# Mutating a minibinder against HycA

The target is the formate hydrogenlyase regulatory protein HycA from Enterobacterales.

Target sequence: MSTLSELSSKADYIASRNNQLRTQWRTYENSLTQAITQSKNNINHEVRCGESQGISFTLFSHFAINIHLCDDFYSHDIVYSLNLSPSSDQPDFKAFAHAHLTEEGLVDGSVDIRDKNAVFEHYLNKIFVIYQCLFDSLRDNKSVYRQLKQLIGYTKNSD

Starting binder sequence: GKKYKYELYVFKNGKVIDSAKNDDKEEYIKDVYKIAKKLLKSKNLKFIHKLGKNVAYAKNIVSFLEYLVRIYQDENFEELLKEAEKIHS

This is the structural model for those sequences.
Amino acid sequence: MSTLSELSSKADYIASRNNQLRTQWRTYENSLTQAITQSKNNINHEVRCGESQGISFTLFSHFAINIHLCDDFYSHDIVYSLNLSPSSDQPDFKAFAHAHLTEEGLVDGSVDIRDKNAVFEHYLNKIFVIYQCLFDSLRDNKSVYRQLKQLIGYTKNSD
Amino acid sequence: GKKYKYELYVFKNGKVIDSAKNDDKEEYIKDVYKIAKKLLKSKNLKFIHKLGKNVAYAKNIVSFLEYLVRIYQDENFEELLKEAEKIHS
Repeated sequence: MSTLSELSSKADYIASRNNQLRTQWRTYENSLTQAITQSKNNINHEVRCGESQGISFTLFSHFAINIHLCDDFYSHDIVYSLNLSPSSDQPDFKAFAHAHLTEEGLVDGSVDIRDKNAVFEHYLNKIFVIYQCLFDSLRDNKSVYRQLKQLIGYTKNSD
Repeated sequence: GKKYKYELYVFKNGKVIDSAKNDDKEEYIKDVYKIAKKLLKSKNLKFIHKLGKNVAYAKNIVSFLEYLVRIYQDENFEELLKEAEKIHS
């Protein structure tokens, strides 16, 4: 009928699709945080609330991880990032893993965001590379942050 | 000493001003609700919440209530969160 009526209808649809995805993201946040806090096996994670968008963890009371749904409008991209500048007043979070979230509540095509065990196992697979790097660095007496920067794709001129 | 399954410590200016400890979830939630309601308008608070070996840190009452809603999915905390958001907006 009117241009206003048509645009209002389209606006409702656009907002609804984005809101559906954000709702699934909140469910994922809840599931992962619950899985971490209810785990009987300690992987040395501390929850840091209100410090950034999404979920923030500290590993071994030192390494800061952030997990968030990318800020872009209607983004499916879950970003797992690590702070590579812990001593700076300007944190430098660099992505080390990604996952894909659907409106239907699936992560990476098969993980149901309401299944806490599946979400936890999926998360462990995403962070495994960080733990492997820390383990290898200590075993081989290498600089931890140099090895983390190498892993995450810092170029030599960013050393 | 006895380790409790659920523990809360509330700090202001580096000093513990309130706490709750319990093995029973429902009794713990009641105690935490009373503490959060009492401190709802307070600023410069920090919260340490422990569930067994798992630790969470919150920098203010709003982020603490967001955490509680997430972990316990309790309607009373949801209502307090809405109130806290109005106060600290």

Every structure and binding outcome here is a prediction from a modeled interface, not a measurement.

## 1. V55->L + K59->S + Y67->A

Q: Binder V55 pairs its backbone with target V47, K59 touches target E51, and Y67 covers target V47 and C49. What happens when all three change?

A: Predicted affinity decreases sharply, and the parent sequence stays. No reliable pose emerges. Alanine probably leaves bare the hydrophobic patch under the ring, though the mutations cannot be judged separately.

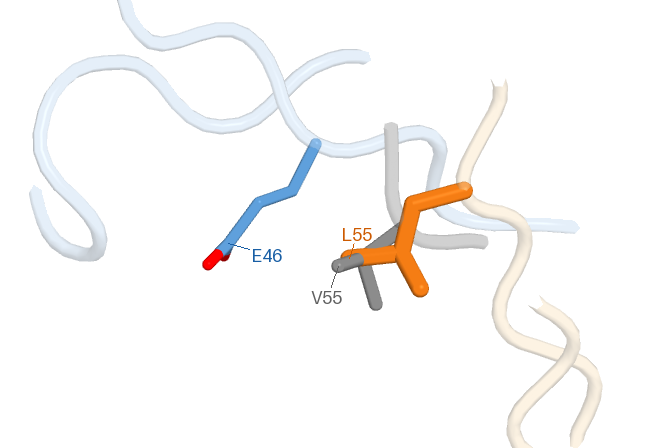
V55->L, overlaid on the parent pose near target E46, with the old side chain gray, the new one orange and target residues blue. The close-ups each come from a single predicted structure, whose polar contacts are dashed; the text goes by what most predictions agree on, which may be fewer bonds.

## 2. N54->F + K59->H + R70->L

Q: Binder N54 hydrogen-bonds to the backbone of target T37 and S39, K59 meets target E51, and R70 forms a salt bridge with target E29. How do less polar replacements fare?

A: The mutant is dropped after a large decrease in predicted affinity. Its placement is uncertain, but phenylalanine and leucine cannot supply those polar side-chain bonds, a plausible cause.

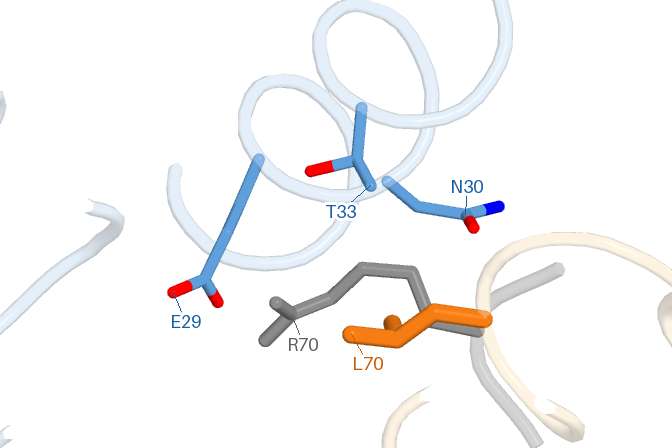
R70->L beside target E29, N30 and T33.

## 3. Y57->H + R70->H + I71->N

Q: Binder Y57 lies against target E46 and R48, R70 pairs with target E29, and I71 rests on target T33, Q34 and T37. What follows from changing strand and helix together?

A: Predicted affinity falls steeply, leaving the parent sequence in place. No clear binding mode appears; a smaller ring, a mostly neutral histidine and a polar replacement for isoleucine may each contribute.

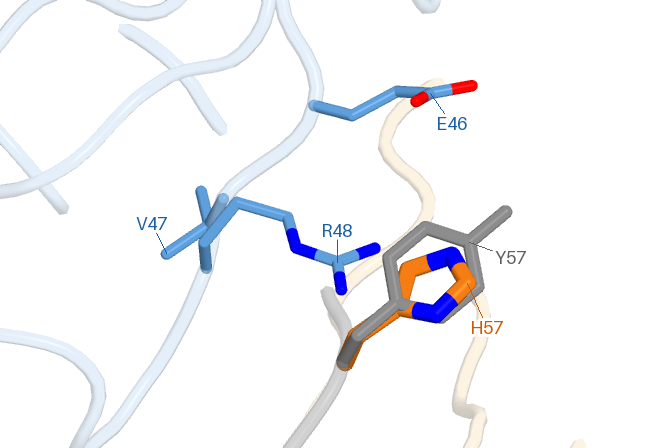
Y57->H, overlaid on the parent pose near target E46, V47 and R48.

## 4. A56->V + K59->E + R70->K

Q: Binder A56 sits against target V47, K59 against target E51, and R70 bonds with target E29 and N30. What do two conservative swaps and a charge reversal do?

A: They greatly decrease predicted affinity and are discarded. The complex is too uncertain to interpret, although valine might crowd the paired strands and glutamate might repel target E51.

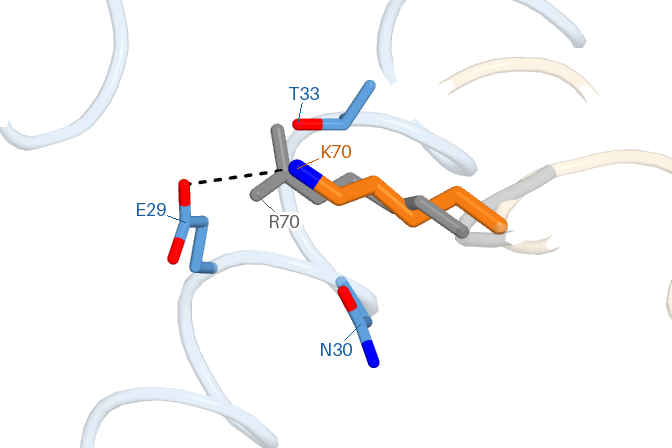
R70->K with target E29, N30 and T33.

## 5. L51->F + N54->D + S63->M

Q: Binder L51 and N54 both contact target T37, while S63 touches target C49. How does the interface respond to extra bulk and a negative charge?

A: Predicted affinity is far lower, so the parent sequence stands. There is no dependable pose. Aspartate loses asparagine's side-chain hydrogen-bond donor, and methionine may be too large for position 63.

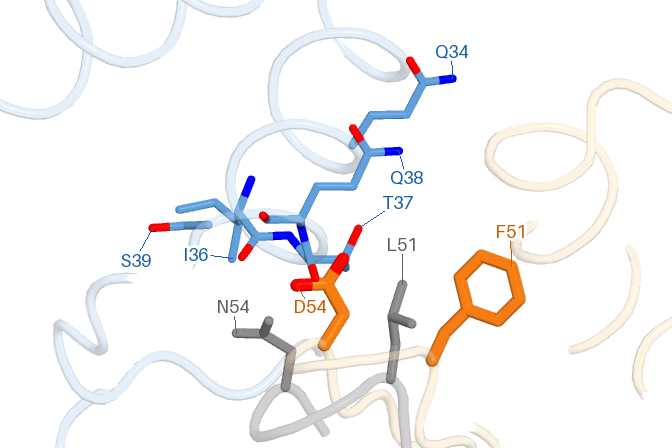
N54->D + L51->F, overlaid on the parent pose near target T37, Q38 and S39.

## 6. N54->R + V55->R + A56->T

Q: Binder N54 bonds to target T37 and S39, and V55 and A56 run alongside target V47. What if this stretch of strand takes two arginines and a threonine?

A: A large decrease in predicted affinity rules the mutant out. It finds no convincing position, perhaps because it loses the compact amide at 54 and adds a branched polar group at 56.

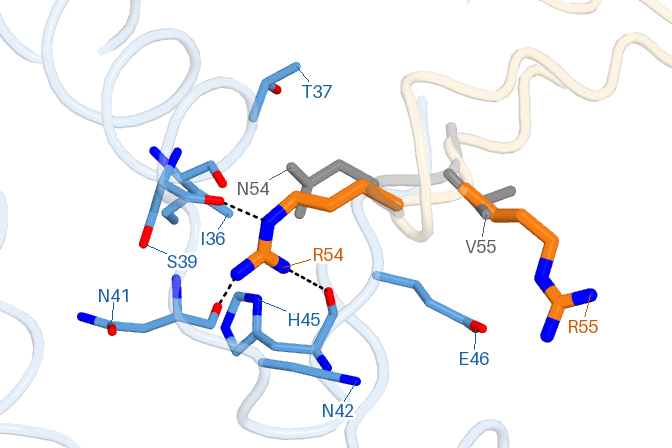
N54->R + V55->R near target T37, S39, N42 and E46.

## 7. N54->S + Y57->Q + I71->R

Q: Binder N54 and I71 both meet target T37, and Y57 spans target E46 and R48. What comes of serine at 54 and flexible polar chains at the other two?

A: Predicted affinity drops markedly, and the parent sequence is kept. The bound arrangement is unresolved; losing the ring and placing a charge where isoleucine sits could both be costly.

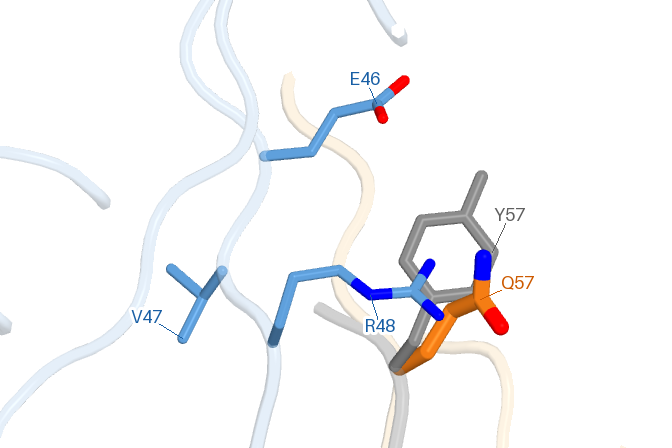
Y57->Q, overlaid on the parent pose beside target E46, V47 and R48.

## 8. L51->M + A56->Q

Q: Binder L51 leans on target T37, and A56 on target V47. What is the effect of lengthening both?

A: This pair decreases predicted affinity substantially and is set aside. No contacts can be trusted. Methionine resembles leucine, so glutamine in alanine's small space is the likelier, though unproven, cause.

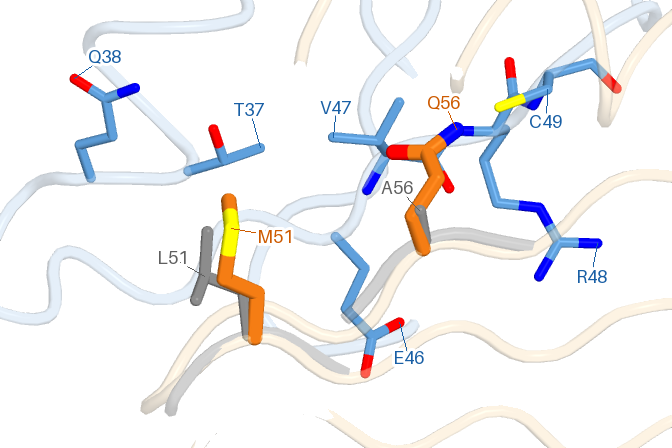
A56->Q + L51->M, overlaid on the parent pose near target T37, Q38, V47 and C49.

## 9. L51->S + Y57->D + Q73->H

Q: Binder L51 contacts target T37, Y57 covers target E46 and R48, and Q73 grazes target Q34. Which way does this combination go?

A: Predicted affinity decreases steeply, so nothing carries forward. With no credible pose, one can only suggest that the shorter residues at 51 and 57 surrender packing, and that aspartate repels target E46.

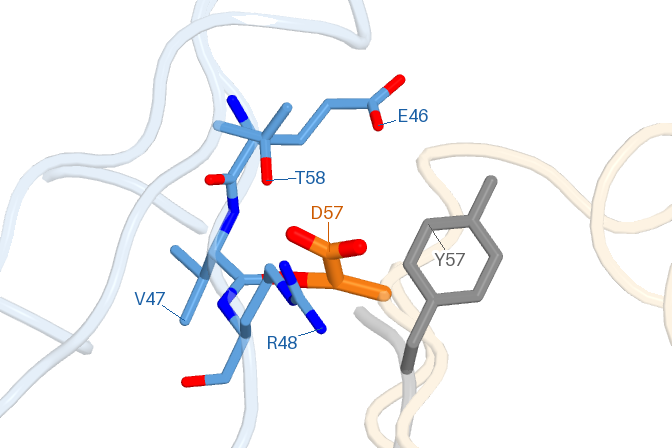
Y57->D among target E46, V47, R48 and T58.

## 10. K59->R + R70->K + Q73->D

Q: Binder K59 touches target E51, R70 bonds with target E29 and N30, and Q73 brushes target Q34. What results from exchanging the basic residues and adding an acid?

A: Predicted affinity is essentially unchanged, and the parent sequence remains. Binder K70 keeps the salt bridge to target E29 but loses the N30 hydrogen bond and T33 contact. Binder R59 touches target G50 and E51, while D73 has no lasting partner. Retaining positive charge may be enough at 59 and 70.

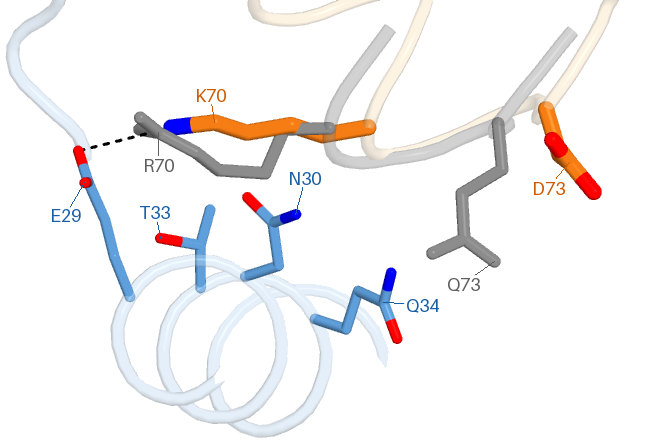
R70->K + Q73->D beside target E29, N30, T33 and Q34.

## 11. Y4->M + K12->R + N60->D

Q: Binder Y4, K12 and N60 make no persistent contact with the target. What does mutating them do?

A: Predicted affinity increases, and this mutant becomes the parent sequence. Binder M4 just reaches target S39, R12 and D60 still lack steady contacts, and binder Y67 gains a hydrogen bond to target T37. These small changes do not clearly explain the gain.

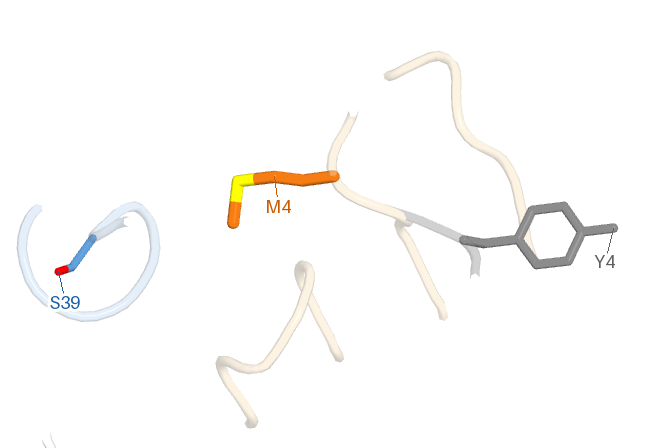
Y4->M near target S39, with the old binder overlaid on the new pose.

## 12. Y57->A + S63->N + I71->V

Q: Binder Y57 rests on target E46 and R48, S63 on target C49, and I71 on target T33, Q34 and T37. What if 57 and 71 shrink while 63 grows?

A: The result is a large decrease in predicted affinity, and the parent sequence holds. No stable placement is predicted. Removing the ring and enlarging residue 63 are plausible causes.

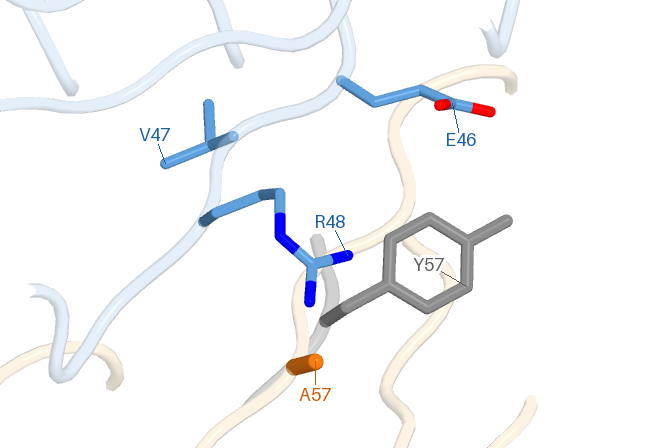
Y57->A facing target E46, V47 and R48.

## 13. L51->P + Y57->R + S63->G

Q: Binder L51 touches target T37, Y57 target E46 and R48, and S63 target C49. How do proline, arginine and glycine compare?

A: Predicted affinity decreases greatly, and the mutations are not kept. Binder R57 retains the backbone pairing and forms a salt bridge with target E46, but sits near the positive target R48. Binder P51 still meets target T37, while G63 only skims target C49 and G50. Charge repulsion, proline in a strand and glycine in a helix may outweigh the new bridge.

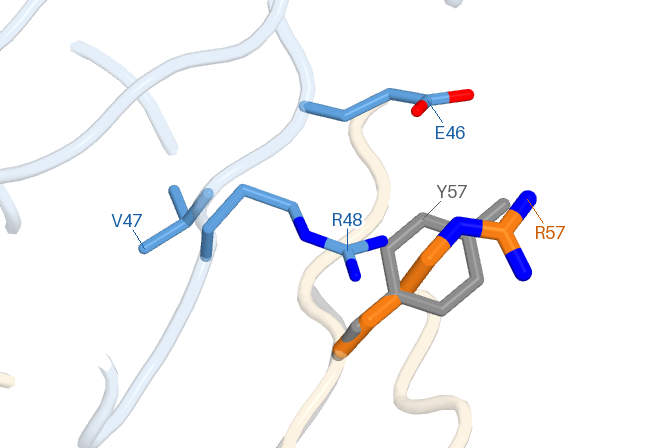
Y57->R next to target E46, V47 and R48.

## 14. S63->A + Y67->F

Q: Binder S63 contacts target C49, while Y67 lies over target T33, V47 and C49 and hydrogen-bonds to T37. What happens when each loses its hydroxyl?

A: An increase in predicted affinity makes this the parent sequence. Both new residues contact target C49. Binder K2 gains a backbone hydrogen bond with target K40, and binder A58 loses its contact with target C49. The patch seems to prefer nonpolar partners, even at the cost of a hydrogen bond, though neither mutation is tested alone.

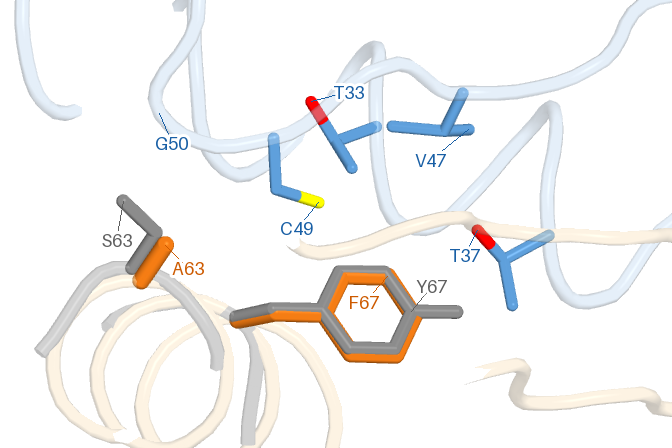
Y67->F + S63->A near target T33, T37, V47 and C49.

## 15. Y28->F + A36->L + I71->V

Q: Binder Y28 and A36, in the first helix, have no steady target partners, while I71 touches target T33, Q34 and T37. What do these three hydrophobic replacements bring?

A: Predicted affinity increases, and all three join the parent sequence. Binder F28 and L36 stay off the interface, and V71 touches only target T37. Binder A58 and F67 regain target C49 and V47, respectively, while binder K2 loses its bond. Repacking within the binder may seat it better.

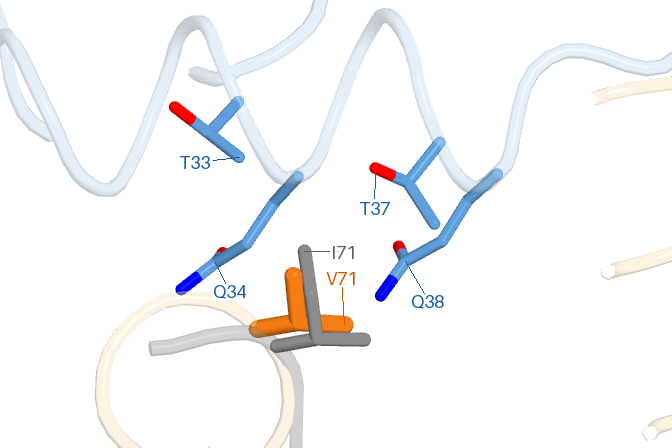
I71->V against target T33, Q34, T37 and Q38.

## 16. L51->N + N54->F + V55->R

Q: Binder L51 now touches target T37 and Q38, N54 bonds to the backbone of target I36, T37 and S39, and V55 pairs with target V47. How does this mutant fare?

A: Predicted affinity decreases sharply, so the parent sequence is retained. Binder R55 adds a salt bridge to target E46, but F54 lacks the hydrogen bonds and N51 hardly reaches target T37. Binder M4, K53 and A56 also lose contacts. The missing amide at 54 probably contributes, since every mutant replacing it fares poorly.

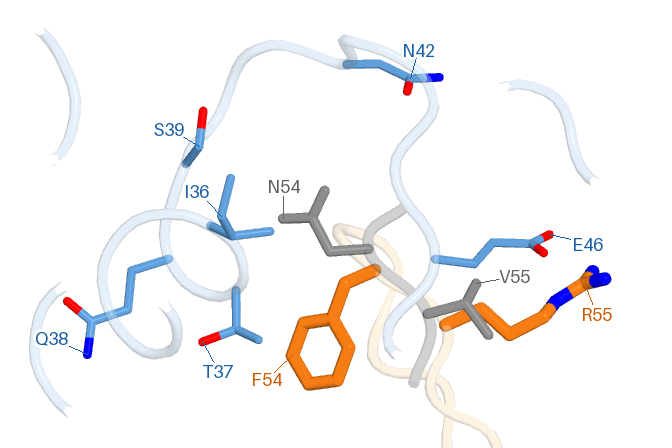
N54->F + V55->R near target I36, T37, S39 and E46.

## What the predictions favor

The best design overall is mutant 15, with far higher predicted affinity than the start. It carries Y4->M + K12->R + Y28->F + A36->L + N60->D + S63->A + Y67->F + I71->V.

Final binder sequence: GKKMKYELYVFRNGKVIDSAKNDDKEEFIKDVYKILKKLLKSKNLKFIHKLGKNVAYAKDIVAFLEFLVRVYQDENFEELLKEAEKIHS

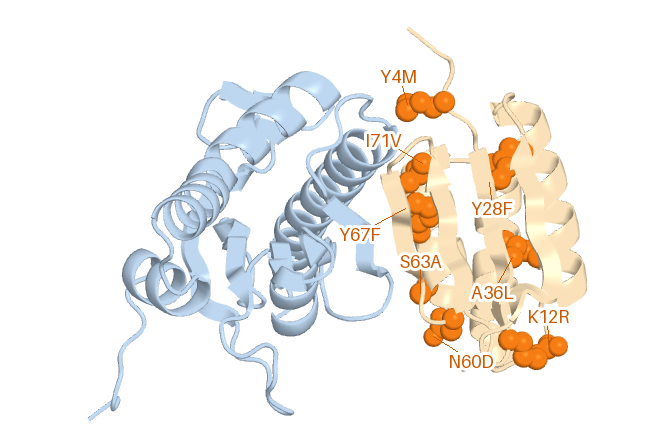
The final complex, with the target pale blue, the binder pale orange and side chains that differ from the start as orange spheres.

The predictions favor a binder strand whose V55 and Y57 backbones pair with target V47 and C49. Along it, they favor asparagine at 54 to bond with the target backbone, a small residue at 56, and tyrosine at 57 across target E46 and R48. Binder L51 adds packing against target T37 and Q38.

On the binder helix, they favor alanine at 63 and phenylalanine at 67 over target C49, a positive charge at 70 for target E29, and a branched hydrophobic residue at 71 against target T37.

Because mutations always come in groups, these preferences are inferences. The predictions argue against enlarging binder residues 56 or 63, removing the rings at 57 or 67, or giving up N54, even when a new salt bridge forms nearby.